Engineer: The target is a DUF3168 domain-containing protein from Planctomycetota, possibly just one domain of it: MLRLEHALYTRWSEDATLVGLIPPQNVWTGCQTPPRLPGACLRCLAEERAWLTAKPEWADRIHIQVTLWSESFDHLRKSLDAVRRVYHGASLDLGDGGRVVRVTYRRMTIEDQEHNVWRGTVEFDALALRPVVTT

The starting binder is a nanobody, numbered sequentially along its chain: QVQLQESGGGLVQAGGSLRLSCAASGRTSNILWMGWFRQAPGKEREFVAAIKWRTPPPNYADSVKGRFTISRDNAKNTVYLQMNSLKPEDTAVYYCAAVVTTPSGRPFFYWGQGTQVTVSS

In silico complex, binder last:
């Protein structure tokens, strides 16, 4: 899960529109709440080992949550849409011989919070292929 | 650490052309991409165009496709924005932007100071 969070972070930094909304300095991996607004957290919440391929490789389903926080509702909405665009349909290199073959958008929610701060969440599933580890 | 210096802004009549330049200086050995954003009075800053340092194709906002062209000179760490067929709605402060990675691979985002472009009718 740590390598996928790093791959998601790398992909964020490659998209100029998304960087312009929330710069990489305000994006954290593994957090629940970012230390600074506007900010984002990239989290892998669950991993399910689904099947073994013929190569062999493990096919894993990974649940991804991207949480965004902003003091502007319009900024939050634009940022959530950009996150969905950047990740839906993406393929990612995990850097250890594993790879995500496809990220699939699942849902988006917005919650207002106290003190004029808004929180939005985009959820995805990732299908990853990882080498069988023998040791 | 990285400084971005824009130039080339000014006043131009509708239908005219301008070319913006942005030079990056400082720790620039690993530019990931450079690009342009703009901010009109009373509006939020919006994406205009970006170019990755190692891979083509450039990326453009729909509102400028076919009129604006972004290009780069890797030897000078400079990006250019050729703006043709300018319209009054292109009036804005244009900001250079860049993502540059450290030797450890960590990306950092930088803004320039901005250059005014005014398109009169």
């Amino acid at each position: 899960m740590l390598r996928l969070e790093h791959a998601l972070y790398t992909r964020w930094s490659e998209d100029a529109t998304l960087v312009g909304l929330i710069p990489p300095q305000n994006v954290w991996t593994g957090c629940q709440t970012p230390p600074r607004l506007p900010g984002a957290c990239l989290r892998c919440l669950a991993e399910e080992r689904a099947w073994l391929t013929a190569k062999p490789e493990w096919a894993d389903r990974i649940h991804i949550q991207v949480t965004l926080w902003s003091e502007s509702f319009d900024h939050l909405r634009k940022s959530l849409d950009a996150v969905r665009r950047v990740y839906h349909g993406a393929s990612l290199d995990l850097g250890d011989g594993g790879r995500v073959v496809r990220v699939t958008y699942r849902r988006m929610t917005i919650e207002d919070q106290e003190h004029n701060v808004w929180r939005g969440t985009v959820e995805f599933d990732a299908l990853a292929l990882r080498p069988v580890v023998t040791t | 650490q990285v400084q971005l210096q824009e130039s080339g802004g000014g006043l131009v009549q509708a239908g005219g052309s301008l070319r913006l330049s942005c030079a990056a200086s400082g720790r620039t050995s690993n530019i990931l991409w450079m690009g342009w954003f703009r901010q009109a009075p009373g509006k939020e800053r919006e994406f205009v165009a970006a170019i990755k340092w190692r891979t083509p194709p450039p990326n453009y906002a729909d509102s400028v496709k076919g009129r604006f062209t972004i290009s780069r000179d890797n030897a000078k760490n400079t990006v250019y924005l050729q703006m043709n067929s300018l319209k009054p709605e292109d009036t804005a402060v244009y900001y250079c932007a860049a993502v540059v990675t450290t030797p450890s691979g960590r990306p950092f985002f930088y803004w320039g100071q901005g250059t005014q472009v005014t398109v009169s009718s």

Where does it sit?

Analyst: On a helical patch and the adjoining loop. The binder's CDR1 residues Leu32 and Trp33 lie against target Ser13 and Glu14. From CDR3, Val99, Pro107, Phe108 and Phe109 together cover target Tyr9, Ser13, Val19 and the loop from Pro23 to Gln25. In the framework, Phe37 meets target Gly20, Phe47 meets Ala16, and Glu44 forms a salt bridge with Lys78. Every structure and binding outcome here comes from computation, not experiment.

Engineer: What does the first trial, p.Trp33Phe, do?

Analyst: It is predicted to weaken binding. Trp33 hydrogen-bonds to the backbone of target Ser13 and rests against Glu14, Ala16 and Val19. Phenylalanine keeps the last two and adds Asp15, but both it and binder Leu32 lose contact with Glu14. With no ring NH, it also loses the hydrogen bond, which probably contributes.

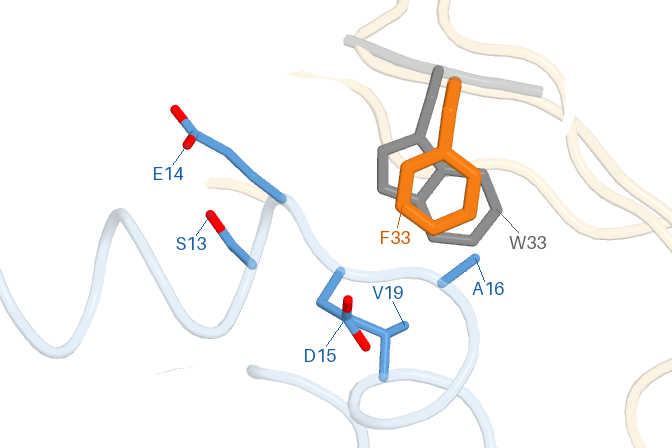
The p.Trp33Phe mutation beside target Ser13, Glu14, Ala16 and Val19, with the old side chain gray, the new one orange and target residues blue. Each close-up shows one of several predicted models, with close polar atoms joined by dashes; a bond that most other predictions lack is treated as absent in the text.

Engineer: And p.Pro107Asp, in CDR3?

Analyst: It ranks far lower than the starting design. Proline nestles against target Tyr9, Ser13 and Pro24, whereas the aspartate variant has no reliable placement. In this sequence, giving up a rigid ring for a charge may unsettle the loop.

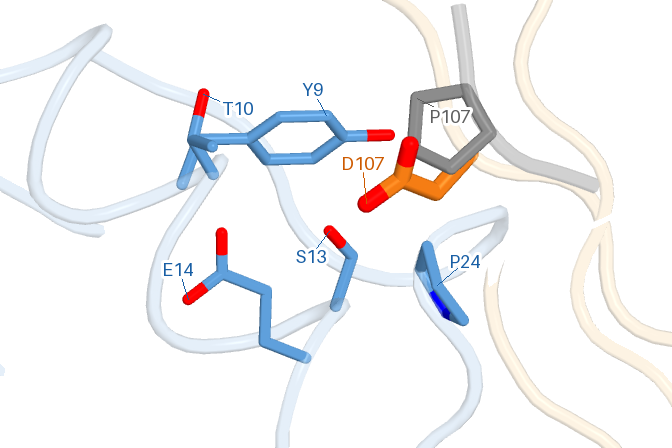
The p.Pro107Asp variant overlaid on the earlier pose, near target Tyr9, Ser13 and Pro24.

Engineer: How about p.Val99Pro?

Analyst: That is expected to hurt badly. Binder Val99 makes a nonpolar contact with target Val19, and with proline the model cannot settle on a complex. Proline removes a backbone NH and restricts the chain, which could distort the base of CDR3.

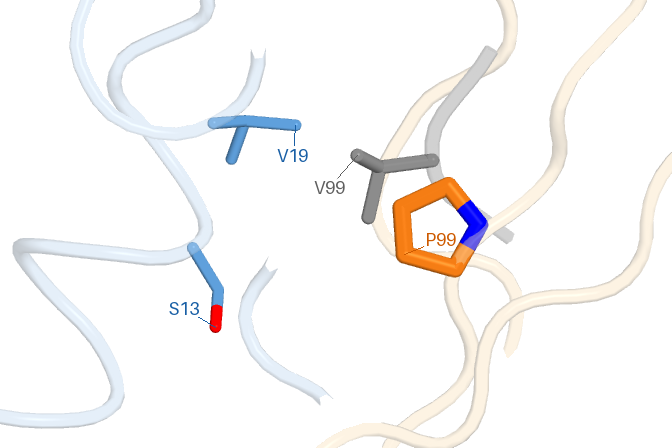
Binder mutation p.Val99Pro with target Ser13 and Val19.

Engineer: What happens with p.Phe109Trp?

Analyst: It comes out far behind in the prediction. Phe109 lies against target Val19 and Pro23 while its backbone hydrogen-bonds to Gln25. The tryptophan variant finds no dependable pose, perhaps because the double ring is too bulky for that space.

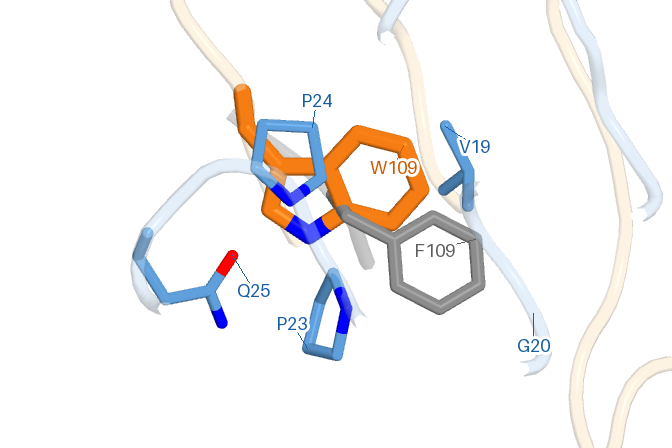
The p.Phe109Trp mutation beside target Val19, Pro23 and Gln25.

Engineer: What about p.Pro107Phe?

Analyst: The variant is predicted to bind much worse, and its position on the target becomes uncertain. A large aromatic ring may not fit where compact proline meets target Tyr9, Ser13 and Pro24.

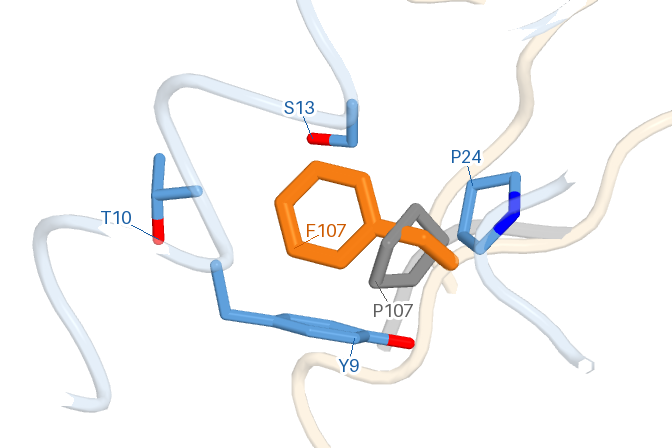
The p.Pro107Phe variant laid over the earlier pose, with target Tyr9, Ser13 and Pro24.

Engineer: And p.Phe109Glu?

Analyst: It ranks much lower, with no trustworthy complex. Target Val19 and Pro23 give phenylalanine a nonpolar surface to cover. A carboxylate there would probably shed water without gaining a charged partner.

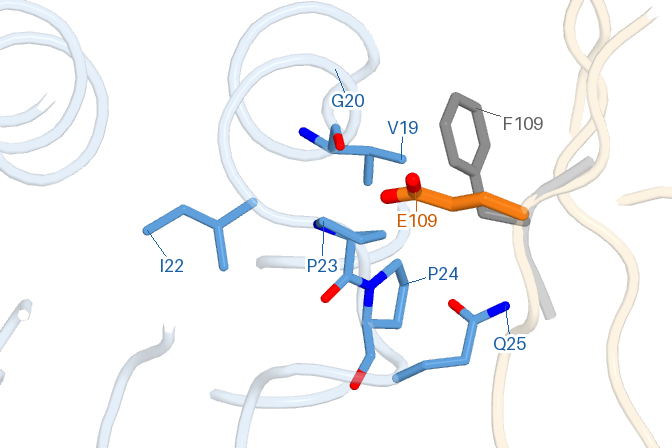
The p.Phe109Glu variant superimposed on the earlier pose, near target Val19, Pro23 and Gln25.

Engineer: Next door, what does p.Phe108Met do?

Analyst: It comes out about level in the prediction, so Phe108 stays. Methionine leans on target Gln25 as phenylalanine does, although binder Leu32 loses its contact with Glu14. Position 108 apparently does not need an aromatic ring.

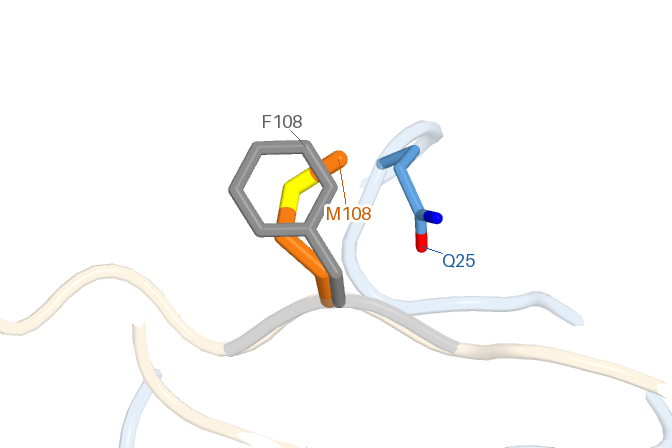
Binder mutation p.Phe108Met next to target Gln25.

Engineer: How does p.Val99Ala fare?

Analyst: It is predicted to weaken binding sharply, leaving no convincing pose. Alanine lacks valine's branches, which reach target Val19 and may also brace CDR3. Since proline does poorly too, valine's shape seems to matter beyond being nonpolar.

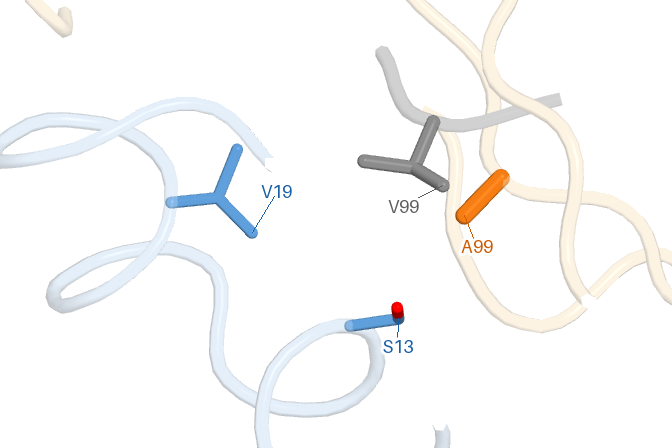
The p.Val99Ala mutation with target Ser13 and Val19.

Engineer: Over in CDR2, what about p.Ala50Phe?

Analyst: That ranks lower. Binder Ala50 only grazes target Ala16, and phenylalanine makes fuller contact, but the salt bridge from binder Glu44 to target Lys78 disappears. The added bulk may shift the nanobody, costing more elsewhere than it gains locally.

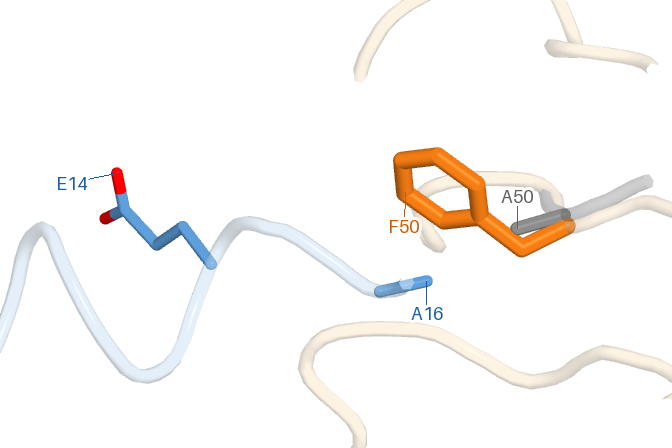
Binder mutation p.Ala50Phe beside target Glu14 and Ala16.

Engineer: And p.Arg106Gly?

Analyst: It is expected to hurt greatly, and the model no longer places the binder with confidence. Arg106 has no consistent target contact in the starting design, so the contacts do not explain this. Glycine might make CDR3 too flexible.

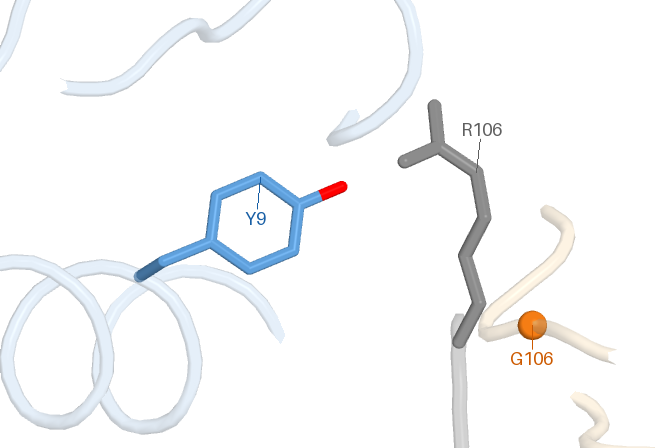
The p.Arg106Gly variant overlaid on the earlier pose, with target Tyr9.

Engineer: What does p.Phe109Leu do?

Analyst: It is predicted to bind better and becomes the best design so far. Leucine keeps the packing against target Val19 and Pro23 and the backbone hydrogen bond to Gln25. Elsewhere, binder Leu32 loses Glu14 and Val99 eases away from Val19, so the contacts alone do not account for the gain. A smaller nonpolar side chain may simply fit more comfortably, consistent with tryptophan's poor showing.

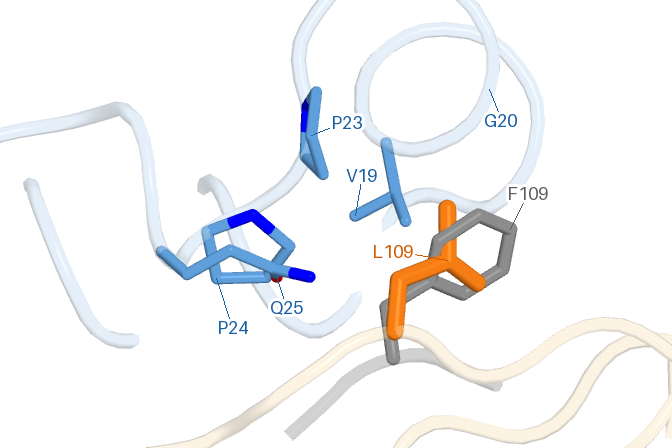
The p.Phe109Leu mutation among target Val19, Pro23 and Gln25.

Engineer: With Leu109 carried forward, how about p.Leu32Arg?

Analyst: Predicted binding is essentially unchanged, and Leu32 stays. Leucine only brushes target Ser13 here, while arginine forms a salt bridge with Glu14. Water competes for exposed charges, which may be why the new pair brings no clear benefit.

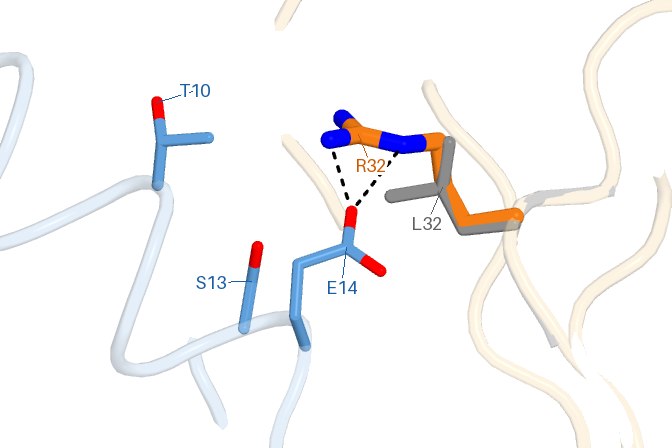
Binder mutation p.Leu32Arg near target Ser13 and Glu14.

Engineer: And p.Val99Glu?

Analyst: It falls far behind in the prediction, without a reliable pose. Val99 now makes only glancing contact with target Ser13 and Val19, so lost packing seems an incomplete explanation. Glutamate may bring charge into a sheltered spot or, like proline and alanine, fail to support the loop.

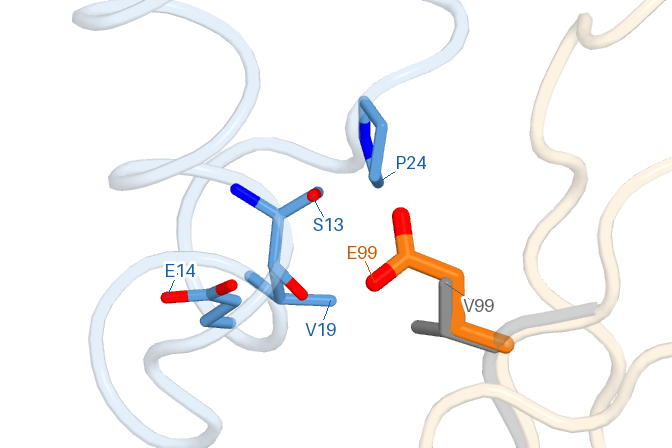
The p.Val99Glu variant laid onto the earlier pose, near target Ser13 and Val19.

Engineer: What about p.Leu109Pro?

Analyst: It ranks far lower, and the binding arrangement becomes uncertain. Leu109 covers target Val19 and Pro23 and bonds to Gln25 through its backbone. Proline has less reach and no backbone NH, so it could disrupt both the packing and the hydrogen bond.

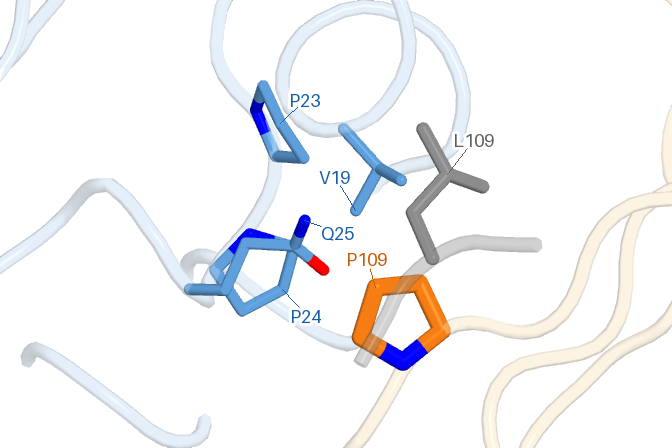
The p.Leu109Pro mutation with target Val19, Pro23 and Gln25.

Engineer: What does p.Pro107Asp do in the design carrying Leu109?

Analyst: Here it is predicted to strengthen binding, and it joins Leu109 in the best design so far. Aspartate retains proline's packing against target Tyr9, Ser13 and Pro24. Its side chain adds a hydrogen bond to Ser13, while its backbone bonds to Tyr9 and to the backbone of Gln25.

The same mutation ranks far lower alongside Phe109, so its effect depends on position 109. Perhaps leucine lets the loop settle where these bonds can form.

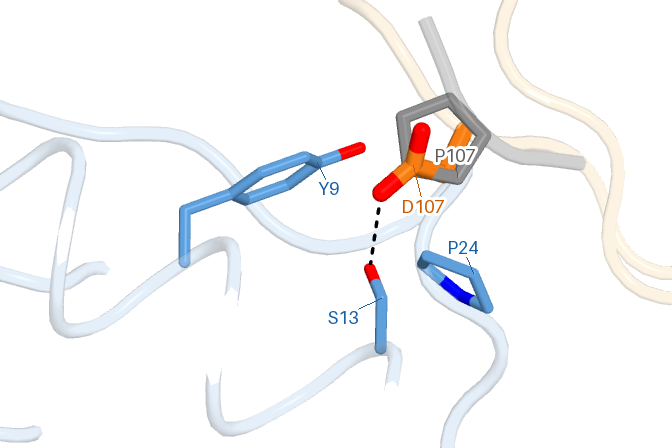
The p.Pro107Asp mutation among target Tyr9, Ser13 and Pro24.

Engineer: From there, how does p.Asp107Leu fare?

Analyst: It is expected to hurt considerably, so Asp107 stays. Leucine preserves the packing and the backbone hydrogen bonds to target Tyr9 and Gln25, but cannot make the side-chain bond to Ser13. That loss, possibly with the extra bulk, is the likely cause. Together with the phenylalanine result, it suggests that larger nonpolar groups suit this spot poorly.

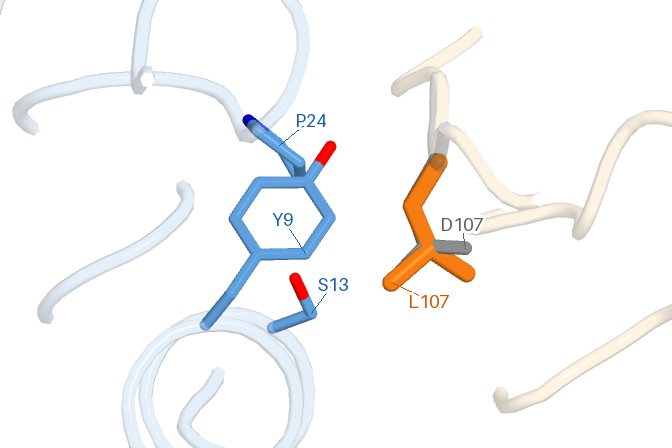
The p.Asp107Leu mutation beside target Tyr9, Ser13 and Pro24.

Engineer: Which design is best overall?

Analyst: The one carrying p.Pro107Asp + p.Phe109Leu: QVQLQESGGGLVQAGGSLRLSCAASGRTSNILWMGWFRQAPGKEREFVAAIKWRTPPPNYADSVKGRFTISRDNAKNTVYLQMNSLKPEDTAVYYCAAVVTTPSGRDFLYWGQGTQVTVSS

It is predicted to bind far better than the start, with a confidently modelled interface. Binder Arg106, though never replaced in this design, now hydrogen-bonds to the backbone of target Gln25 and Val27 and rests against Trp28.

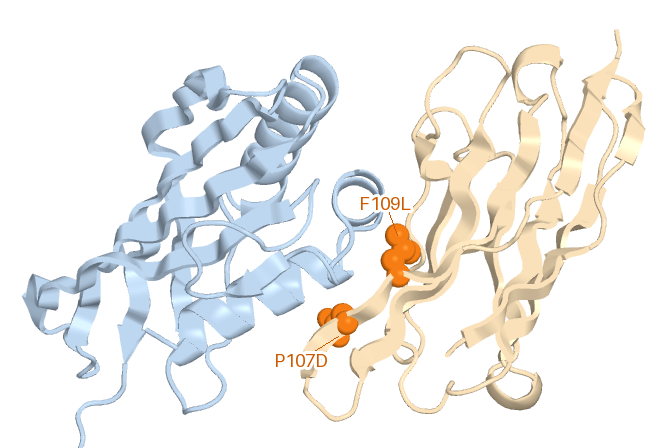
The whole final complex, with the target pale blue, the binder pale orange and the side chains at mutated positions 107 and 109 as orange spheres.

Engineer: So what does this target want from a binder?

Analyst: The predictions favor a CDR3 that combines close packing with hydrogen bonds. At binder position 109, they prefer a medium-sized nonpolar side chain, leucine, over target Val19 and Pro23, with its backbone free to bond to Gln25. At 107 they prefer a small hydrogen-bond acceptor, aspartate, facing target Ser13, though only with Leu109 in place.

They also favor keeping Trp33 for its bond to the target's Ser13 backbone, along with Val99, Arg106 and the small Ala50. Framework Phe37, Phe47 and Glu44 complete the interface, but no trial varies them. Positions 32 and 108 each tolerate the one alternative tried.

The predictions argue against tryptophan, glutamate or proline at 109, phenylalanine or leucine at 107, and proline, alanine or glutamate at 99. Phenylalanine at 33 or 50 and glycine at 106 also rank lower. An added contact does not guarantee better predicted binding, and a mutation's value can reverse when a nearby residue changes.